The target was a trigger factor C-terminal domain-containing protein from the Parcubacteria group.

Target sequence: MSQKEVIQQFVDELIKQASLDDLPGELLDEQKKNLLAEVERRLGLAVARHLEGEDLDELSRLLETEDIETETLLEFFRSKVANFDELVKETLTKFATEFLQSFPAEIKV

Starting antibody Fv, numbered sequentially along each chain: VH: EVQLQQSGVELVRAGSSVKMSCKASGYTFTLYFMNWVKQRPGQGLEWIGYNYPRNGNTAYNEKFKGKTTLTVDKSSSTAYMQLRSLTSEDSAVYFCARLFMIPVLNGFDYWGQGTTLTVSS VL: DIQMTQIPSSLSASLGDRVSISCRASQDIDDYLNWYQQKPDGTIKLLIYFADKLQSGVPSRFSGSGSGTDYSLTISNLEQEDIATYFCQQLYSDTSTFGGGTKLEIK

Backbone model:
Amino acid sequence: MSQKEVIQQFVDELIKQASLDDLPGELLDEQKKNLLAEVERRLGLAVARHLEGEDLDELSRLLETEDIETETLLEFFRSKVANFDELVKETLTKFATEFLQSFPAEIKV
Amino acid sequence: EVQLQQSGVELVRAGSSVKMSCKASGYTFTLYFMNWVKQRPGQGLEWIGYNYPRNGNTAYNEKFKGKTTLTVDKSSSTAYMQLRSLTSEDSAVYFCARLFMIPVLNGFDYWGQGTTLTVSS
Amino acid sequence: DIQMTQIPSSLSASLGDRVSISCRASQDIDDYLNWYQQKPDGTIKLLIYFADKLQSGVPSRFSGSGSGTDYSLTISNLEQEDIATYFCQQLYSDTSTFGGGTKLEIK
């Protein structure tokens, strides 16, 4: 089980909760890609708040690496944050809450 | 300070109905499924069903469909379970437990203290 | 319904031991597997979610592992407070199910 796969599954579940899973395939794929990128950005910001100077320098070097894989970056984050799973959970919970506030709940009548 | 406060002990006669409550506080009620779980004395856990306050959906374990009715009152952040046609097999502790709307991030992370139901003949 | 088979049904161990509890699903549940602890007073708490994620406030001596149909809970350095019954649960299907439980005793 990879951390990238967990984040992908989170995005899929979020799309279902927003009732966006009926989009045409190309639009759905684009929406998933955009959400994944935003989730990764939010996680990076959350992790950066927990890093000291030399760890930030290492993060900068990794971000300068051409075509760095998401899984490599996530493994770095996990290695530097003692409670990474909790940080991920808190970040994604907040993201989901904010995202779904833009999508009113369906009314069953 | 998430809390699920369940209603008190119930002693009822066979054939009657009972309605118990689970009052939620300390979190956004509409972002969590409210689940109900049965535990007979000395036995394991059995899932009954849920309400999803965000959209009003319910789901039931097939075993409980004719036995139970699950409802919510969003204005009071309270979930209810009604059991009907009570028999001695319904004597158990009943728990409520919340589940975040995105299940990959969580399990049943907060449980009520349980409501003990005793059905007398 | 997805059947959850939990082994052993009871377990006796010494303080400081490392113990493992097995949970097998009747089909692939895609890591939607949780572990719960029920203390003798009846209170229930989440230990592990999504197969191997440690719940906040749970000691690191608890760990989860497995995938597909086979999952395990491991308790290292067993303590007196770990006297409890342990349950696995799947959240893969719309009808959630629990394992039969494992009662842990300290000799």
């Amino acid at each position: 089980m990879s951390q990238k796969e967990v984040i992908q599954q989170f995005v899929d579940e979020l799309i279902k909760q927003a009732s966006l899973d009926d989009l045409p395939g190309e639009l759905l794929d684009e929406q998933k890609k955009n959400l994944l990128a935003e989730v990764e950005r939010r996680l990076g910001l959350a992790v950066a708040r927990h890093l000291e100077g030399e760890d930030l320098d290492e993060l900068s070097r990794l971000l300068e690496t051409e075509d760095i894989e998401t899984e490599t970056l996530l493994e770095f984050f996990r290695s530097k944050v003692a409670n990474f799973d909790e940080l991920v959970k808190e970040t994604l919970t907040k993201f989901a809450t904010e995202f779904l506030q833009s999508f009113p709940a369906e009314i069953k009548v | 300070e998430v809390q699920l406060q369940q209603s008190g002990v119930e002693l009822v006669r066979a054939g009657s109905s009972v309605k118990m409550s689970c009052k939620a506080s300390g979190y956004t009620f509409t972002l969590y499924f409210m689940n109900w779980v049965k535990q007979r004395p000395g036995q394991g856990l059995e899932w009954i069903g849920y309400n999803y306050p965000r959209n009003g959906n319910t789901a039931y374990n097939e075993k409980f469909k004719g036995k139970t009715t699950l409802t919510v009152d969003k204005s009071s952040s309270t979930a209810y379970m009604q059991l009907r046609s009570l028999t001695s097999e319904d004597s158990a502790v009943y728990f409520c437990a919340r589940l975040f709307m995105i299940p990959v991030l969580n399990g049943f992370d907060y449980w009520g203290q349980g409501t003990t139901l005793t059905v007398s003949s | 319904d997805i059947q959850m088979t939990q082994i052993p049904s009871s377990l006796s161990a010494s303080l400081g031991d490392r113990v493992s509890i097995s949970c097998r699903a009747s089909q692939d549940i895609d890591d939607y597997l949780n572990w719960y602890q029920q203390k003798p007073d009846g209170t229930i708490k989440l230990l592990i979610y999504f197969a191997d994620k440690l719940q906040s406030g749970v000691p690191s001596r608890f760990s989860g592992s497995g995938s597909g149909t086979d999952y395990s809970l491991t308790i290292s350095n067993l303590e007196q407070e770990d006297i409890a019954t342990y349950f696995c649960q799947q959240l893969y299907s719309d009808t959630s199910t629990f394992g039969g439980g494992t009662k842990l005793e300290i000799k």

All structures and binding effects here were computed, not measured.

## Round 1

We begin with arginine in place of VH Pro103 (CDR-H3), which grazed target Glu13, and lysine in place of VL Asp31 (CDR-L1), which lay against target Met1. The prediction: binding went up sharply, and this became the reference, the design to beat. VH Arg103 made a backbone hydrogen bond to target Glu13, and VL Lys31 a salt bridge with target Glu5. Positive charge probably suited this acidic helix, though either mutation could have driven the gain.

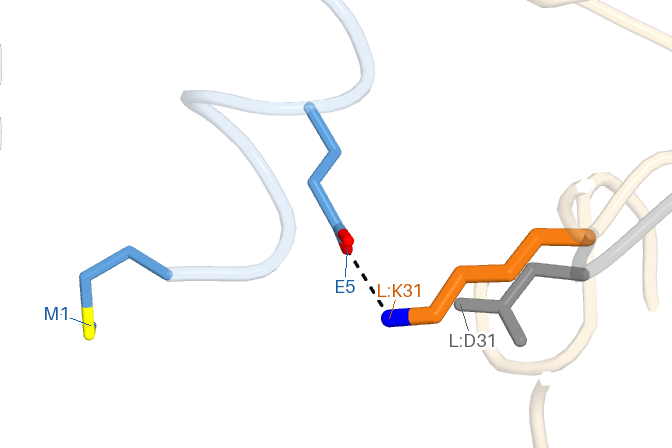
Lysine in place of VL Asp31 near target Met1 and Glu5, with the old side chain gray, the new one orange and the target blue. The close-ups each come from a single predicted structure, whose polar contacts are dashed; only those that persist from model to model count as bonds in the text.

## Round 2

Next came valine in place of VH Leu105 (CDR-H3), which rested on target Phe10 and Leu92, and aspartate in place of framework VL Tyr49, which touched target Lys89. The predicted hold was much looser. The pose shifted, and both new residues met target Lys89, the aspartate through a salt bridge. That apparently could not repay the lost hydrophobic contacts.

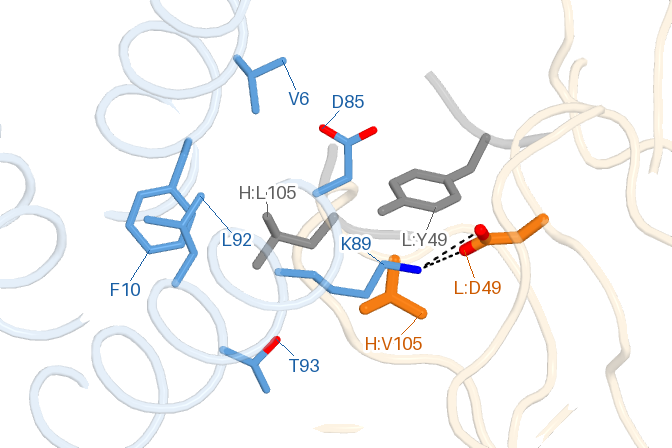
Valine at VH 105 and aspartate at VL 49, with target Phe10, Lys89 and Leu92.

## Round 3

This variant had glutamate in place of VH Leu105, the partner of target Phe10 and Leu92. In CDR-H2, it had glutamate in place of VH Gly56 and isoleucine in place of VH Thr58, neither previously in steady contact. It was predicted to be by far the weaker binder. No reliable pose emerged; putting a charge against a hydrophobic patch was one plausible cause.

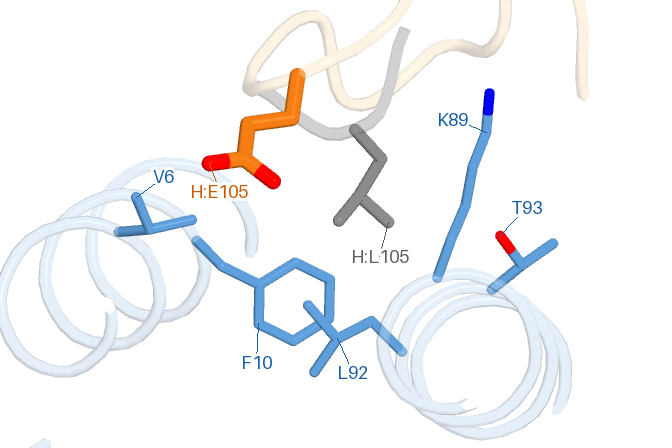
Glutamate in place of VH Leu105, with target Phe10 and Leu92.

## Round 4

In CDR-H2, VH Tyr52 and Arg54 both hydrogen-bonded to target Gln17. Tryptophan went in place of the first, phenylalanine in place of the second, and methionine in place of VH Leu105. Together they shifted predicted binding very unfavorably. The antibody docked differently, with both rings against target Phe10 and the methionine at target Phe84, Asp85 and Val88. The larger hydrophobic surface may have been incompatible with the original fit.

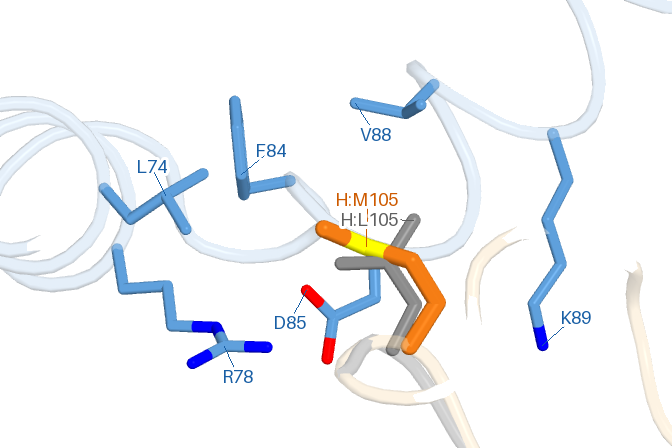
Methionine in place of VH Leu105 near target Phe84, Asp85 and Val88, with the old binder laid onto the new pose.

## Round 5

Now consider proline in place of both VH Met101, which touched target Ala96 and Leu100, and VH Arg103, with its backbone bond to target Glu13. With these, the target was expected to be held more weakly. The prolines lay against target Gln17 and Glu13, but that backbone bond vanished, and VH Tyr52 let go of target Gln17. Proline, rigid and lacking a backbone NH, may have constrained CDR-H3 awkwardly.

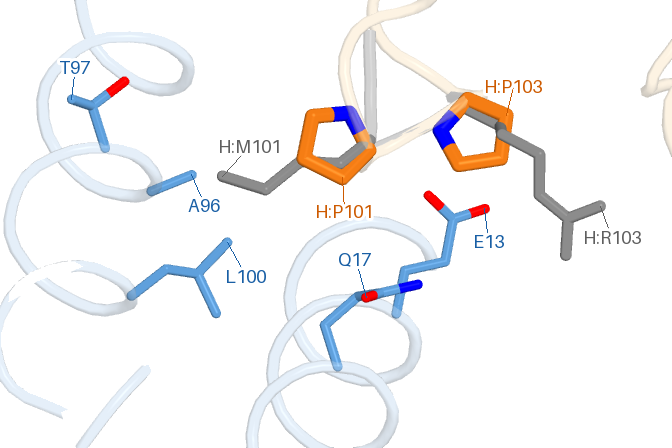
Prolines at VH 101 and 103, with target Glu13, Gln17, Ala96 and Leu100.

## Round 6

Here we had valine in place of VH Met101, beside target Ala96 and Leu100, and glycine in place of VL Ser93 (CDR-L3), which made no lasting contact. The predicted effect on affinity was beneficial, and both entered the reference. The valine settled against target Gln17, while VH Leu31 picked up target Leu100. A compact side chain may have let the loops seat better, although the glycine, still out of contact, could have contributed.

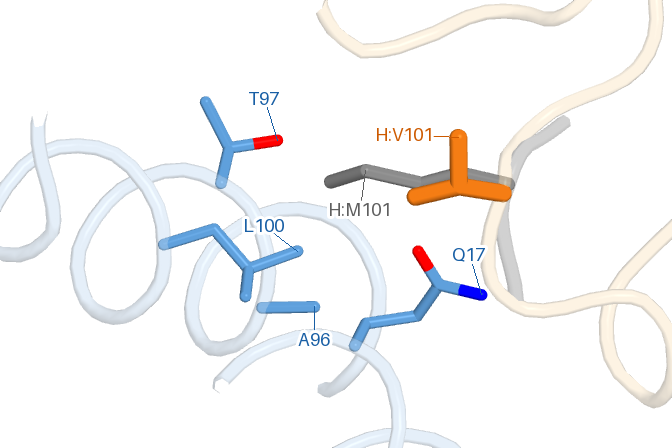
Valine in place of VH Met101, with target Gln17, Ala96 and Leu100.

## Round 7

Histidine went in place of VH Val101, next to target Gln17, and glutamate in place of VL Tyr49, next to target Lys89. The computed call: binding fell steeply. The complex could not be placed with confidence. As in round 2, an acid had replaced this tyrosine, hinting that its ring mattered, but the bulkier histidine was also suspect.

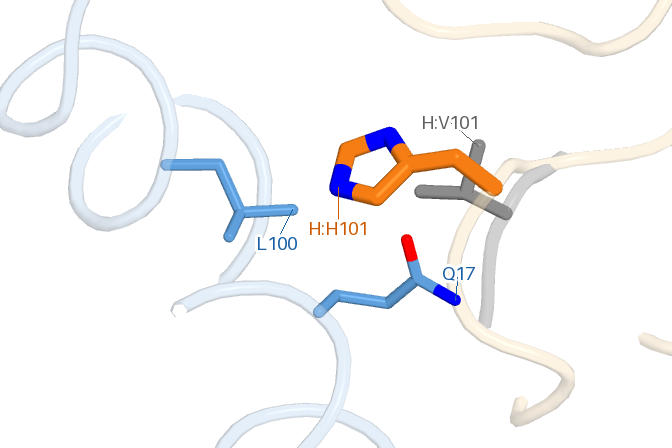
Histidine in place of VH Val101 near target Gln17 and Leu100, laid onto the earlier pose.

## Round 8

The mutations were isoleucine in place of VH Leu31 (CDR-H1), which touched target Thr97 and Leu100, and proline in place of VH Val101, against target Gln17. The modelled grip was looser. The isoleucine met target Gln101 instead. The proline kept target Gln17, but VH Tyr52 lost it, just as in round 5, suggesting that proline here disturbed its surroundings.

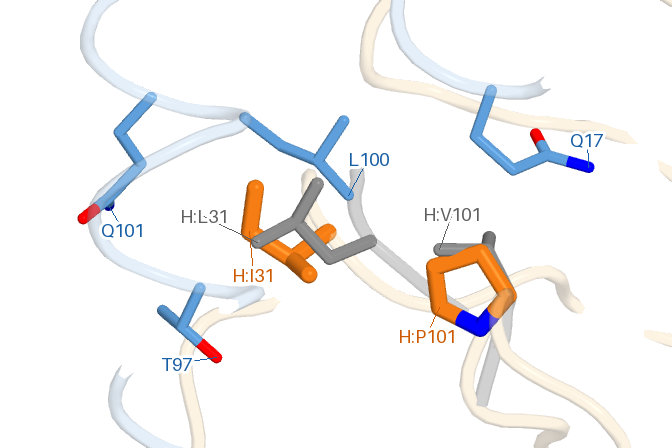
Isoleucine at VH 31 and proline at VH 101, with target Gln17, Thr97, Leu100 and Gln101.

## Round 9

This round put tyrosine in place of VH Phe33 (CDR-H1), which brushed target Gln17. It also put methionine in place of VH Leu99 and aspartate in place of VL Leu91, CDR3 positions without steady contacts. The variant was predicted to be about as strong as the reference, which stayed. The tyrosine and the VH Val101 backbone gained hydrogen bonds to target Gln17, while VH Asn106 lost its bond to target Lys89. These may have cancelled out.

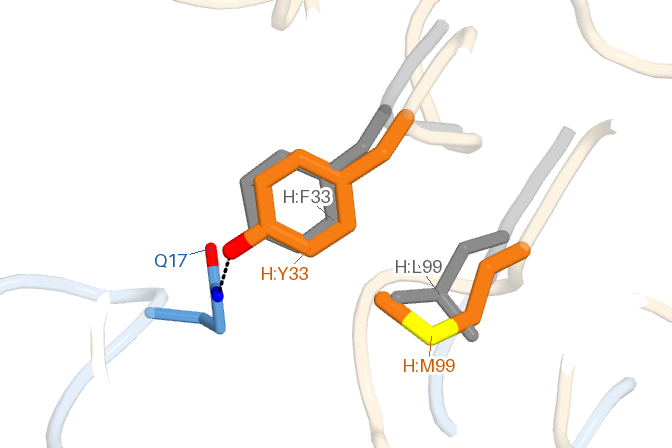
Tyrosine at VH 33 and methionine at VH 99, with target Gln17.

## Round 10

Isoleucine went in place of VH Arg54, which hydrogen-bonded to the target backbone at Gln17 and Phe103, and in place of VH Val104, which nestled among target Val6, Gln9, Phe10 and Glu13. Tyrosine went in place of VH Asn106, bonded to target Lys89. Predicted binding moved far in the unfavorable direction. The tyrosine hydrogen-bonded to target Thr93, but the arginine's bonds, the backbone bond from VH 104 to target Glu13 and the VL Lys31 salt bridge all disappeared. Those polar losses probably dominated.

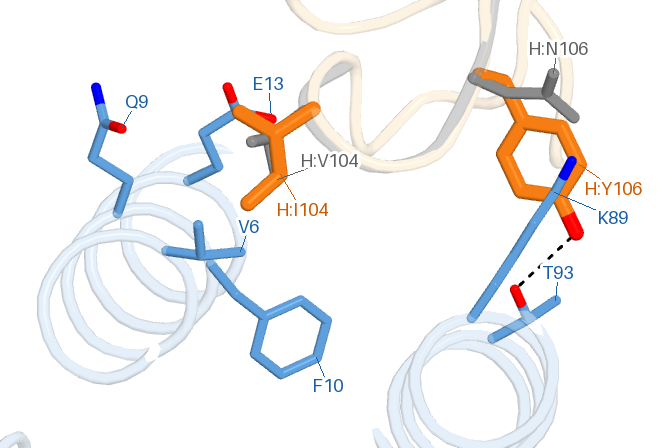
Isoleucine at VH 104 and tyrosine at VH 106, with target Phe10, Glu13, Lys89 and Thr93.

## Round 11

Take asparagine in place of both VH Thr28 (CDR-H1), which skimmed target Thr97 and Gln101, and VH Ile102 (CDR-H3), which fitted among target Phe10, Glu13, Leu14 and Gln17. The target was then expected to be held far more weakly. The pose was uncertain. A polar amide in the isoleucine's partly hydrophobic niche seemed the likelier cause.

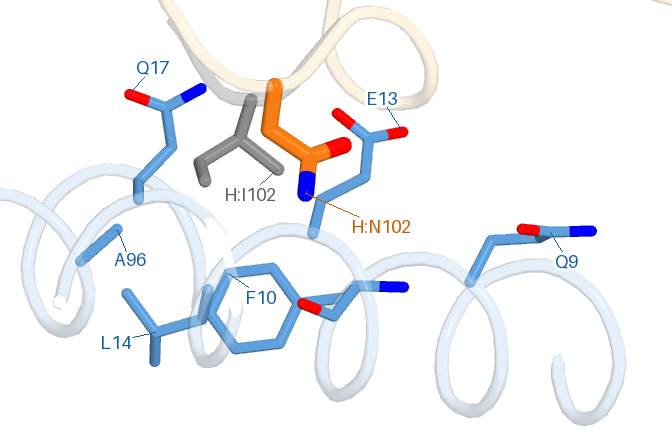
Asparagine in place of VH Ile102 near target Phe10, Glu13, Leu14 and Gln17, laid onto the earlier pose.

## Round 12

In CDR-L2, glutamate went in place of VL Gln55 and threonine in place of VL Ser56, which hydrogen-bonded to target Lys89 and Glu86, respectively. Aspartate in place of the noncontacting VL Leu91 returned. The computed effect on affinity was beneficial, and all three joined the reference. The glutamate formed a salt bridge with target Lys89, the threonine kept the bond to target Glu86, and the aspartate stayed out of contact. Charge pairing was the most natural explanation, though it was not tested alone.

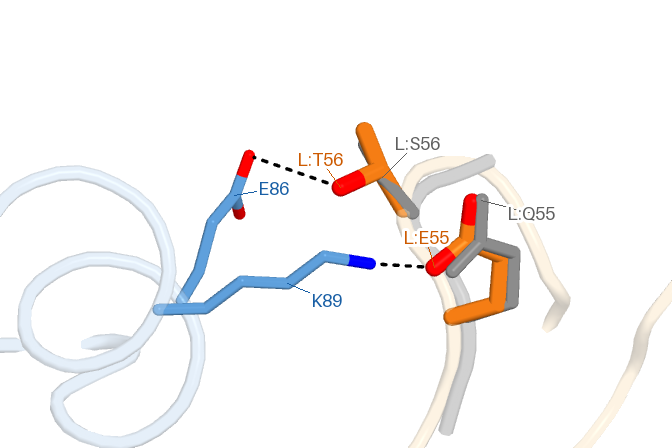
Glutamate at VL 55 and threonine at VL 56, with target Glu86 and Lys89.

## Round 13

Next was isoleucine in place of VH Val101, beside target Gln17, with glycine in place of VL Tyr32 (CDR-L1), which hydrogen-bonded to target Gln9 and Glu13. The prediction: binding went down. The isoleucine added a backbone bond to target Gln17 and reached target Leu100, but the glycine made no steady contact, and VL Asp30 lost target Gln9. Removing the tyrosine probably undermined this loop's polar network.

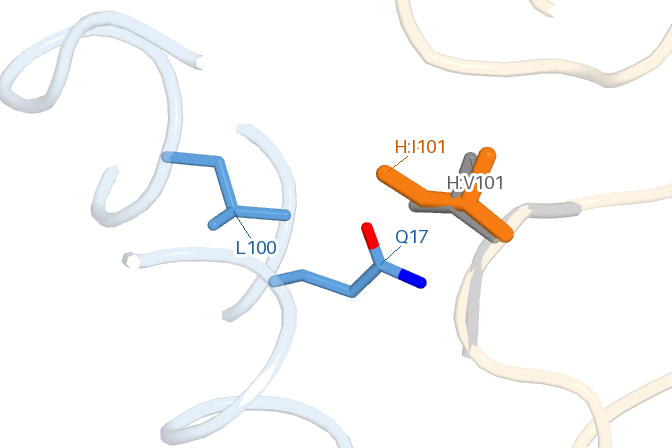
Isoleucine in place of VH Val101, with target Gln17 and Leu100.

## Round 14

Three hydrophobic VH contacts changed: phenylalanine in place of Leu31 (on target Thr97 and Leu100), valine in place of Phe100 (on target Thr93 and Ala96), and tyrosine in place of Leu105 (on target Phe10, Leu92 and Thr93). The predicted hold was much looser. The antibody took another pose, with none of the new residues steadily engaged. Shape evidently mattered as well as hydrophobicity.

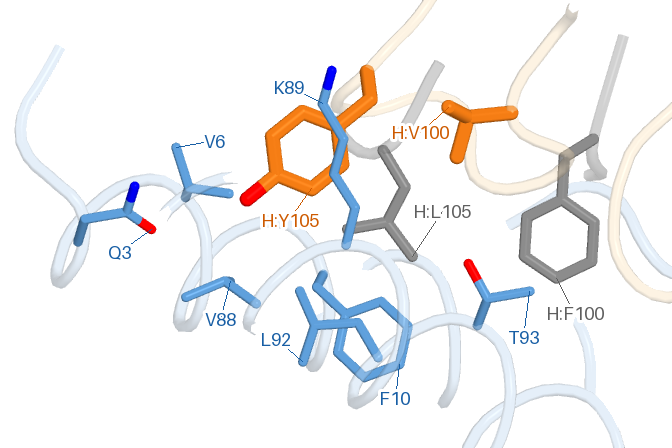
Tyrosine at VH 105 and valine at VH 100, with target Phe10, Leu92 and Thr93.

## Round 15

This variant carried lysine in place of VH Val104, seated among target Val6, Gln9, Phe10 and Glu13. It also had glutamine in place of the noncontacting VH Gly56 and lysine in place of VL Asp52 (CDR-L2), which grazed target Ser2. It was modelled as much the weaker binder. No dependable pose was found. Despite nearby target acids, lysine may have been too long for the valine's seat.

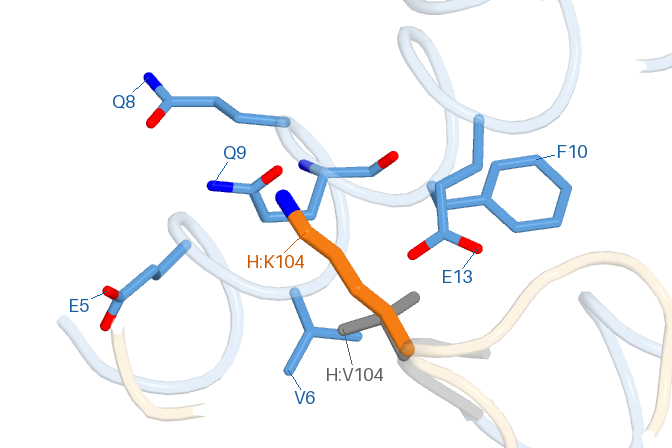
Lysine in place of VH Val104 near target Val6, Gln9, Phe10 and Glu13, laid onto the earlier pose.

## Round 16

Methionine went in place of VH Val104, in that same seat, and valine in place of VH Phe100, against target Thr93 and Ala96. The pair shifted predicted binding strongly for the worse, leaving the pose unresolved. Every larger residue tried at VH 104 had accompanied a steep drop, suggesting limited room, but so had valine at VH 100 in both appearances.

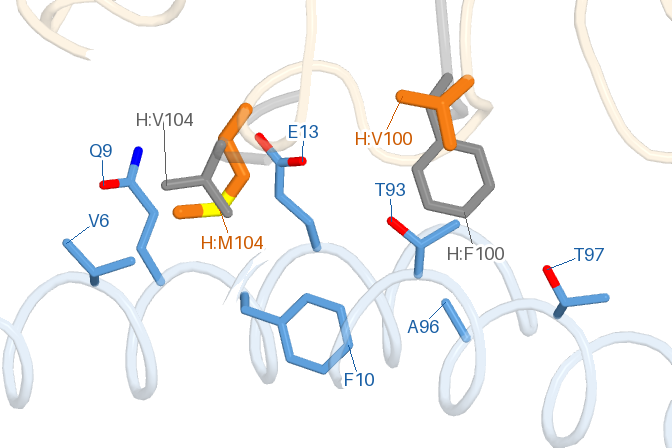
Methionine at VH 104 and valine at VH 100, with target Val6, Phe10, Thr93 and Ala96.

## Round 17

Consider leucine in place of VH Ile102, among target Phe10, Glu13, Leu14 and Gln17, and aspartate in place of VH Asn55 (CDR-H2), which brushed target Lys108. With these, the target was predicted to be held more weakly. The leucine kept those partners and added target Ala96, the aspartate remained marginal, and VH Tyr52 and VL Lys53 lost some packing. The contacts did not clearly explain the decline.

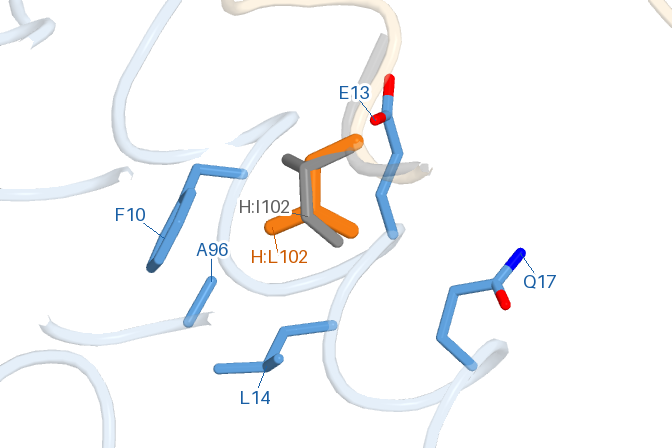
Leucine in place of VH Ile102, with target Phe10, Glu13, Leu14, Gln17 and Ala96.

## What the target wanted

The best design came from round 12 and was predicted to bind far better than the start. It carried VH Val101 and Arg103, and VL Lys31, Glu55, Thr56, Asp91 and Gly93.

Its sequence: VH: EVQLQQSGVELVRAGSSVKMSCKASGYTFTLYFMNWVKQRPGQGLEWIGYNYPRNGNTAYNEKFKGKTTLTVDKSSSTAYMQLRSLTSEDSAVYFCARLFVIRVLNGFDYWGQGTTLTVSS VL: DIQMTQIPSSLSASLGDRVSISCRASQDIDKYLNWYQQKPDGTIKLLIYFADKLETGVPSRFSGSGSGTDYSLTISNLEQEDIATYFCQQDYGDTSTFGGGTKLEIK

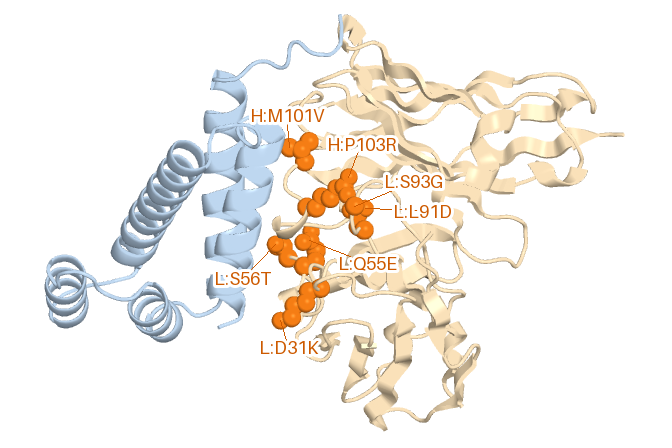
The final complex, with the target pale blue, the binder pale orange and side chains that differ from the start as orange spheres.

The predictions favored a closely fitted hydrophobic CDR-H3. VH Ile102, Val104 and Leu105 surrounded target Phe10, while VH Phe100 covered target Thr93 and Ala96, and compact VH Val101 met target Gln17. Nearby, VH Leu31 lay against target Thr97 and Leu100.

Around that core, they favored hydrogen-bonding side chains: VH Tyr52 for target Gln17, VH Arg54 for the target backbone, VH Asn106 for target Lys89, VL Tyr32 for target Gln9 and Glu13, and VL Thr56 for target Glu86. They also favored complementary charges, with VL Lys31 facing target Glu5, VL Lys53 facing target Asp85, and VL Glu55 facing target Lys89.

They disfavored designs with polar or resized residues at the core's hydrophobic positions, proline at VH 101, an acid at VL 49, or the loss of VH Arg54 or VL Tyr32. Because mutations always came in groups, these preferences remained inferences, but a new contact seldom appeared to repay disturbing the existing fit.